How does a small helical protein hold on to a surface built mostly from β-strands? On the BclA C-terminal domain-containing protein, the site mixes greasy side chains, aromatic rings, acidic groups and backbone atoms, so a binder has to satisfy several kinds of chemistry at once.

The target: MLLIGTTNTASQAVAAGGIINLGATYRRYCKKNSAGTPAFTNTGTALSLNHSGIYHVTGTFVASGTAAGVVTVGLSINGVAVPYAFASETITTAGTELRTLVIDDYVLVDSACVLGTTSTTPAVLSFTNTGVAATFSQVTVNAEKVV

The starting design, a 64-residue minibinder: SNFEDDLEDEEDMQMFQELMQQMQAVLLAFPGGASPQKSQMIYQLLRRFYNRVKAHRRRRAAAQ

The predicted pose of the binder on its target:
Amino acid sequence: MLLIGTTNTASQAVAAGGIINLGATYRRYCKKNSAGTPAFTNTGTALSLNHSGIYHVTGTFVASGTAAGVVTVGLSINGVAVPYAFASETITTAGTELRTLVIDDYVLVDSACVLGTTSTTPAVLSFTNTGVAATFSQVTVNAEKVV
Amino acid sequence: SNFEDDLEDEEDMQMFQELMQQMQAVLLAFPGGASPQKSQMIYQLLRRFYNRVKAHRRRRAAAQ
Repeated sequence: MLLIGTTNTASQAVAAGGIINLGATYRRYCKKNSAGTPAFTNTGTALSLNHSGIYHVTGTFVASGTAAGVVTVGLSINGVAVPYAFASETITTAGTELRTLVIDDYVLVDSACVLGTTSTTPAVLSFTNTGVAATFSQVTVNAEKVV
Repeated sequence: SNFEDDLEDEEDMQMFQELMQQMQAVLLAFPGGASPQKSQMIYQLLRRFYNRVKAHRRRRAAAQ
């Protein structure tokens, strides 16, 4: 079982297009491969998946805004948006309304030998606010290698 | 008994590559997070993969 969890409980204001800070690692079950590479690296703004495989990625993002609008969080790999991995919520009452956005999806990381695309190691995950500017008060991300 | 879970066997690698292609198709077909249909399809792909690898490993061990 290879797993990492990150959490950030500090309030952070994130503009449209901004990267959401993931905070610190709070849980880790990680092994090195034969080359001595650990399965996961958390830099605070990115989570690297360093081994080929299939990962179940979940994230919870508690957001509020200063204006009504749609808050959206999208997952990117190596700076490229993952088209199926996003979440949105509508804020109707500015200032006090909290919405929880949930990403629950799978990331495919291969050795570039089969799919012939950008799915090489490391797969550097980042989470971007792709909607209106918002304040995030709780961010938790987990990644588990299922294959 | 010492059956390894790694993917160094050529047949294991082929089964993994097939799984990756099947997973990609499902993920692209079901954008926007979890749903019961998406979750069931993914579960069956993963279950089938592990059963195929397990059966292959048993056959390989029996042949040695």

All structures here are computed, and whether a change helps or hurts binding is a prediction that no experiment has checked.

The binder begins with its first helix against target Ile54, Tyr106 and Leu108, its connecting loop beside Tyr84 and Phe86, and its second helix reaching from Asp105 to Val147. Each candidate is made from, and compared with, the template: the best design so far.

## Rings at the margins

What does L28I+G32Y+L46W do? Predicted affinity decreases sharply, and no reliable pose emerges. Binder Leu28 and Leu46 only graze the target in the template, but Gly32 makes a backbone hydrogen bond with target Tyr84. Glycine allows unusual backbone angles, which tyrosine may resist.

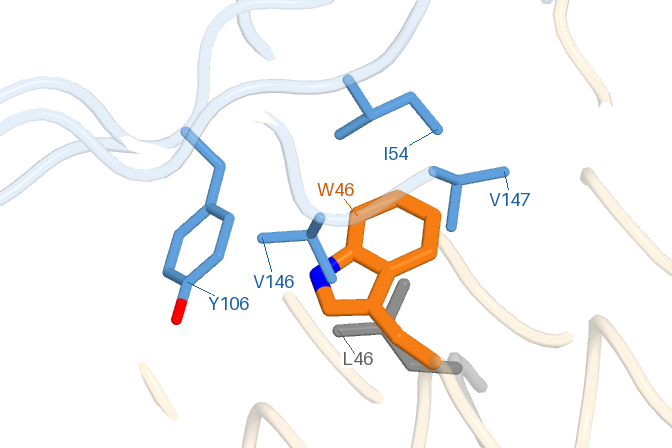
L46W near target Ile54, Tyr106, Val146 and Val147, with the old side chain gray, the new one orange and target residues blue. Dashes in these pictures mark polar contacts in a single prediction; a bond that most other predictions lack is treated as absent in the text.

## Polarity in the middle

How does M23Q+L27A+L46Y fare? It is predicted to bind far worse. Binder Met23 and Leu27 originally cover target Tyr106 and Leu108, and polar glutamine and small alanine give up that cover. The binder settles differently, with Gln23 and Tyr46 hydrogen-bonding to target Tyr84, but the new contacts apparently cannot compensate.

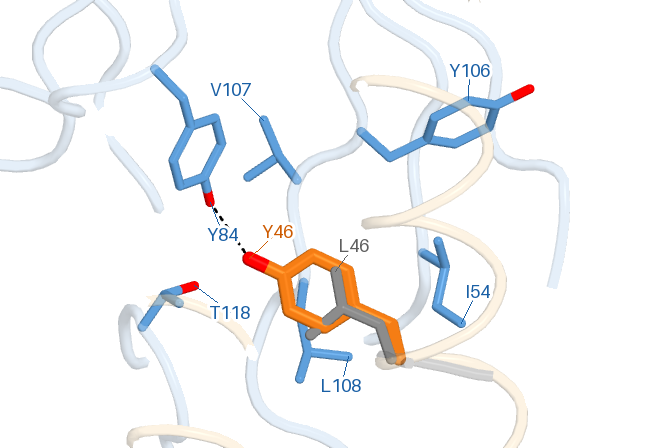
L46Y near target Ile54, Tyr84 and Tyr106, with the old binder overlaid on the new pose.

## Bulk along the first helix

Is Q17I+L19F+M23W+F30M an improvement? It ranks far worse, with no dependable placement. Binder Leu19 and Met23 both lie against target Ile54 in the template, and rigid rings may crowd a space that slimmer chains already fill.

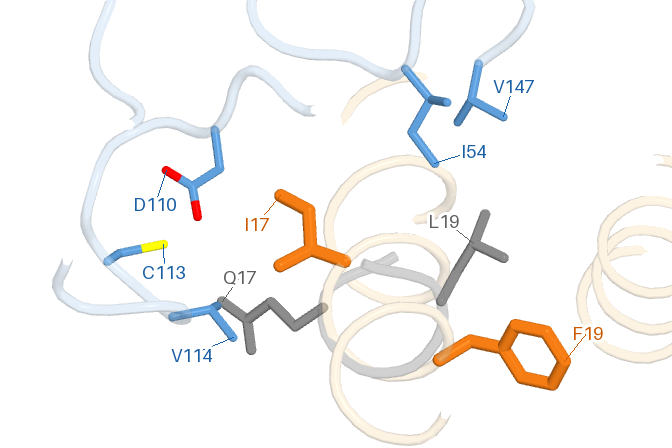
Q17I and L19F, overlaid on the template's pose, near target Ile54, Val114 and Val147.

## Aromatics and glycines

What about F16S+G32R+G33N+Y50W? This set is expected to hurt badly, and leaves the pose uncertain. It removes the Phe16 ring from target Gly53 and Val147, replaces both loop glycines, and swaps out Tyr50, which hydrogen-bonds to the backbone of target Val146. Any of these could matter.

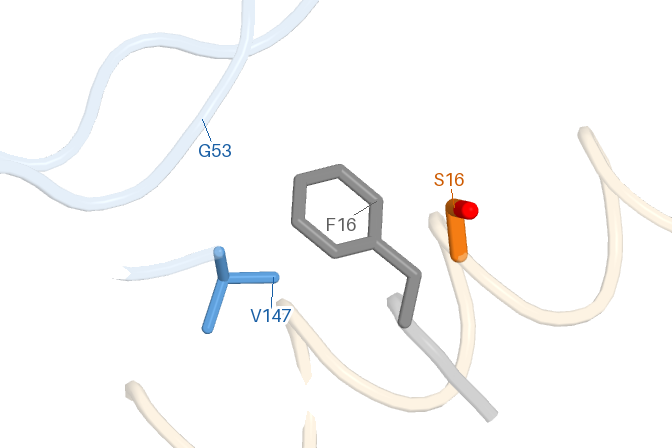
F16S, overlaid on the template's pose, near target Gly53 and Val147.

## Larger loop residues

Does the site suit L28F+P31Y+G33L+K38H? The candidate comes out far behind in the prediction, without a settled pose. Binder Pro31 had rested on target Tyr84 and Phe86, while Lys38 formed a salt bridge with target Asp105. Histidine, shorter and usually neutral, is probably a poor substitute.

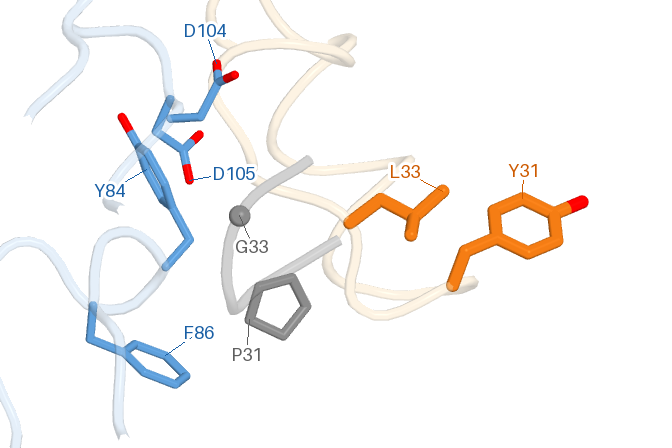
P31Y and G33L, overlaid on the template's pose, near target Tyr84, Phe86, Asp104 and Asp105.

## Polar loop residues

What follows from D6P+G33S+S35N+Q37E? Predicted affinity increases, and this becomes the template. Where Gly33 only brushed the target, Ser33 nestles against Ala85, Phe86 and Ile103. It hydrogen-bonds to the backbones of target Phe86 and Asp104, and also to Asp105. Binder Ala34 gains target Val102, although a few contacts elsewhere fade.

The other three changed positions make no lasting contact. Serine, small and able to hydrogen-bond, is therefore the likeliest contributor, though it is never tested alone.

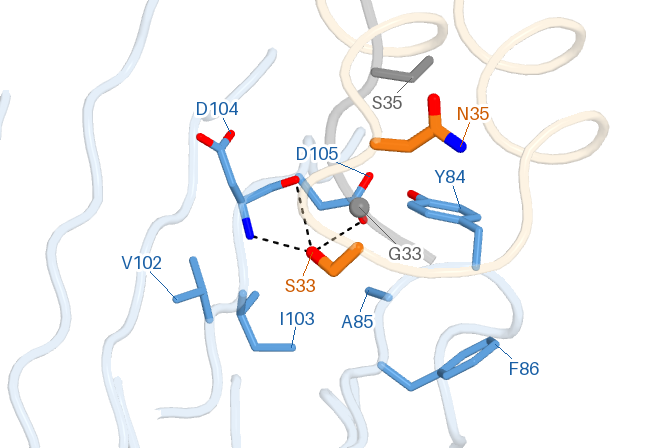
G33S and S35N near target Ala85, Phe86, Ile103, Asp104 and Asp105.

## Around the turn

Where does L27V+P31R+A34G land? Far behind in the prediction, with no trustworthy pose. Valine may not reach across target Tyr84, Tyr106 and Leu108 as Leu27 does. Replacing Pro31 and Ala34 could also loosen the loop, giving up their contacts with target Phe86 and Val102.

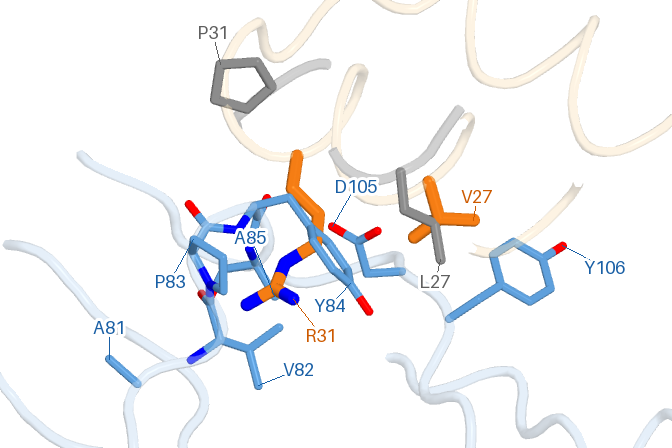
L27V and P31R, overlaid on the template's pose, near target Tyr84, Asp105 and Tyr106.

## Rearranging charges

Can the interface accommodate M20K+L27F+F30R+K38E? Predicted affinity drops steeply, and the placement is unresolved. In the template's arrangement, binder Lys20 would bring a charge to greasy target Ile54 and Leu108, and Glu38 would face the like-charged target Asp105. Both are plausible liabilities.

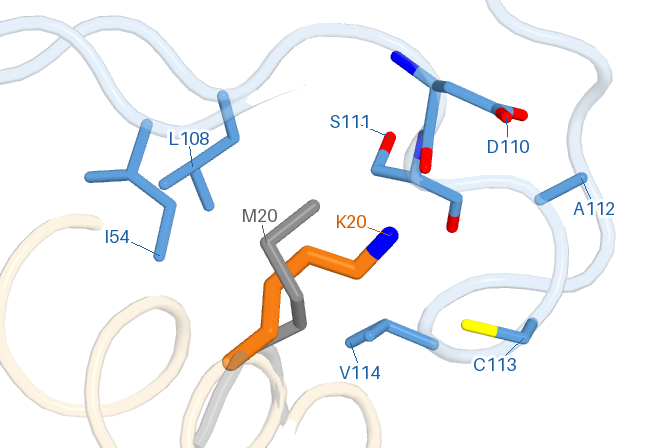
M20K, overlaid on the template's pose, near target Ile54, Leu108 and Asp110.

## Modest substitutions

How about F16M+M20I+A34S? It is predicted to bind worse. Met16 keeps the contacts with target Ile54 and Val147, and Ser34 hydrogen-bonds to the backbone of target Val102 where alanine simply touched that residue. But Ile20 meets only target Leu115, whereas Met20 spanned Ile54, Leu108, Asp110 and Val114. Methionine's long, flexible chain seems the better fit.

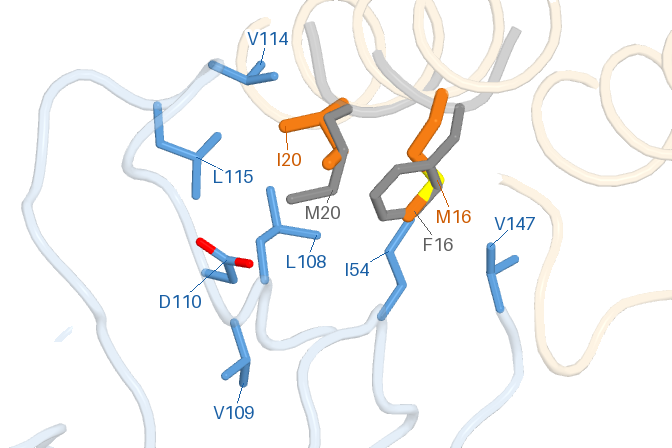
M20I and F16M near target Ile54, Leu108, Leu115 and Val147.

## Rings on both helices

What happens with M20W+F30I+K38Y+F49Y? The candidate ranks far worse and has no convincing pose. Tryptophan may be too broad for Met20's place, Tyr38 cannot form a salt bridge with target Asp105, and Tyr49 adds a hydroxyl to a ring that had rested on target Val147.

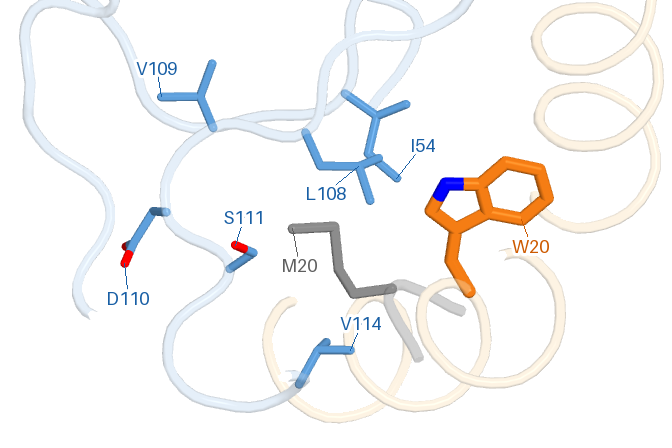
M20W, overlaid on the template's pose, near target Ile54, Leu108 and Val114.

## Two methionines and a ring

Does Q17M+L19M+G32F pay off? It is expected to hurt considerably, and no clear binding arrangement appears. Binder Gln17 hardly meets the target, and methionine keeps position 19 greasy beside target Ile54. Suspicion falls on replacing Gly32, with its backbone bond to target Tyr84.

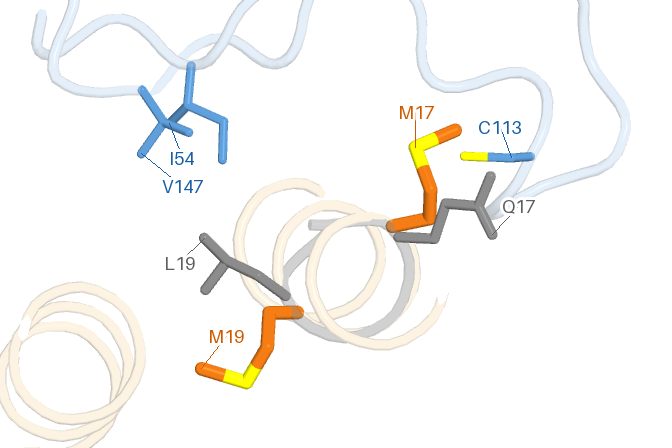
Q17M and L19M, overlaid on the template's pose, near target Ile54, Cys113 and Val147.

## Near the target's tail

What is the effect of L19Y+Q21R+Y50E? Predicted affinity decreases greatly, and the pose is indeterminate. Glutamate lacks the ring that binder Tyr50 lays on target Val147, and is poorly suited to replacing its hydrogen bond to Val146. Tyr19 may also crowd target Ile54.

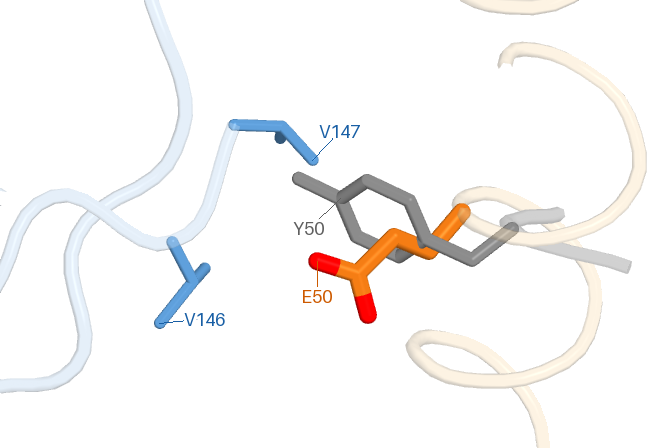
Y50E near target Val146 and Val147.

## Trading leucines

How does L19M+Q21M+L46A compare? It ranks far worse. Met19 keeps target Ile54 and adds Val147, Met21 reaches target Leu115, and binder Ser39 and Tyr43 pick up target Tyr106. However, Ala46 loses leucine's hold on target Val146, and binder Met23 slips off Tyr106. The helices may be seated less well, but the contacts hardly explain so large a drop.

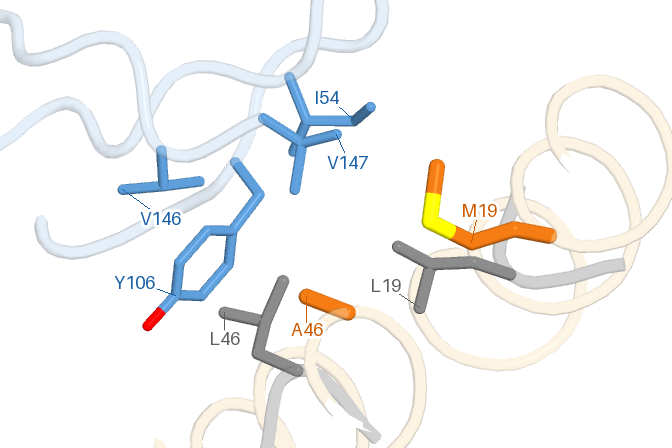
L19M and L46A near target Ile54, Tyr106, Val146 and Val147.

## Two phenylalanines

What comes of Q17F+L27M+G32F? The candidate is predicted to bind much worse. Phe17 gains target Val114 and Leu115, and Met27 keeps leucine's partners. Phe32 leans on target Phe86, but the backbone bond to Tyr84 disappears, as does binder Pro31's contact with Phe86. Added greasy contact seems a poor trade for the loop's original fit.

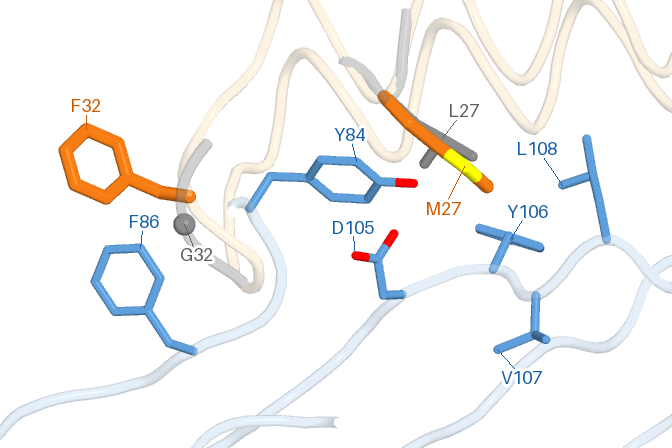
L27M and G32F near target Tyr84, Phe86, Tyr106 and Leu108.

## Aromatics spread out

Will F3Y+M20F+L28V+K38Y help? It falls far behind in the prediction, with no firm pose. Binder Phe3 and Leu28 are peripheral in the template. The likelier causes are a stiff ring replacing Met20 over target Ile54 and Leu108, and the loss of Lys38's charge beside target Asp105.

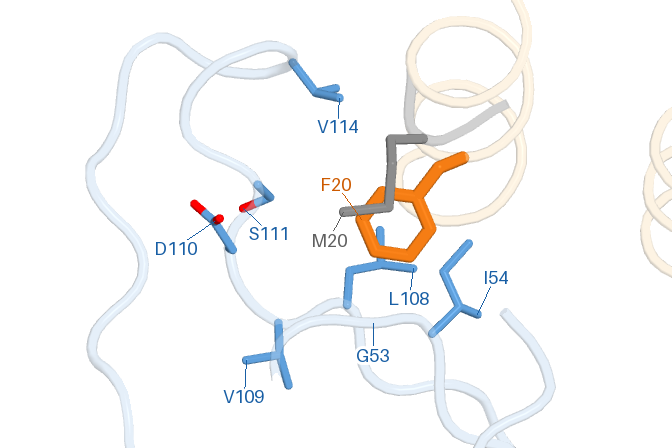
M20F, overlaid on the template's pose, near target Ile54, Leu108 and Asp110.

## Away from the contacts

What does D5E+D12E+Y43Q bring? It comes out ahead in the prediction and is carried forward. Neither glutamate makes a lasting contact, and Gln43 only skims target Tyr106.

The gains appear at the binder's N-terminus: Asn2 hydrogen-bonds to target Glu144 and touches Val146, while Phe3 forms a backbone hydrogen bond with Val146. Meanwhile binder Met20, Leu46 and Tyr50 lose contact with target Val114, Val146 and Val147, respectively. The effect looks indirect, and no single change can be credited.

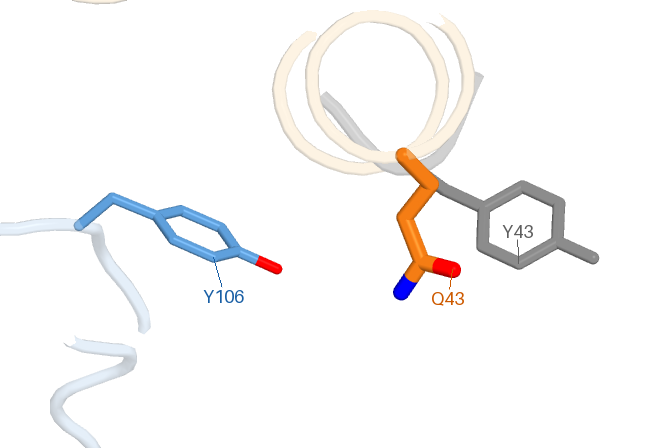
Y43Q near target Tyr106.

## What this target wants

The best design overall carries D5E+D6P+D12E+G33S+S35N+Q37E+Y43Q. It is predicted to bind better than the start, and its interface is modelled with confidence.

Its sequence: SNFEEPLEDEEEMQMFQELMQQMQAVLLAFPGSANPEKSQMIQQLLRRFYNRVKAHRRRRAAAQ

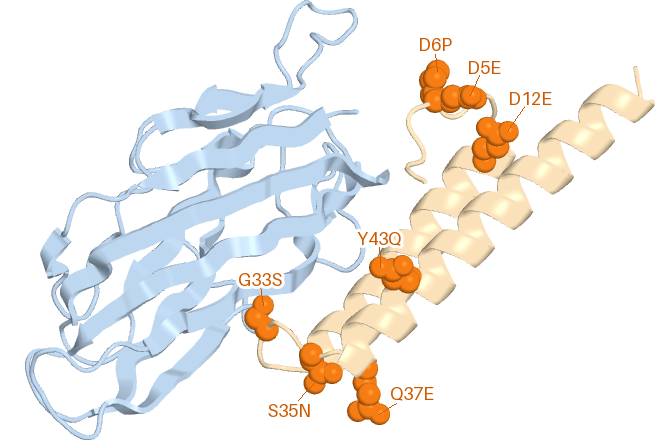
The final complex, with the target pale blue, the binder pale orange and side chains that differ from the start as orange spheres.

The predictions favor a greasy first helix: binder Phe16, Leu19, Met20, Met23 and Leu27, covering target Ile54, Tyr84, Tyr106, Leu108 and Val147. Flexible methionines and leucines appear to suit the middle of this stripe. From the second helix, Ile42 covers target Tyr106, Phe49 covers Val147, and Lys38 supplies a positive charge for Asp105.

They also favor a compact loop, with Pro31 against target Phe86 and small Gly32, Ser33 and Ala34 close enough to hydrogen-bond to the target's backbone. The binder's N-terminus can add similar pairing at target Val146.

Candidates that put bulk into the loop, put rings or polar groups at positions 20 and 23, or remove Lys38's positive charge all rank far worse. Because the changes come in groups, these are patterns to be wary of, and the cost of each change alone remains unknown.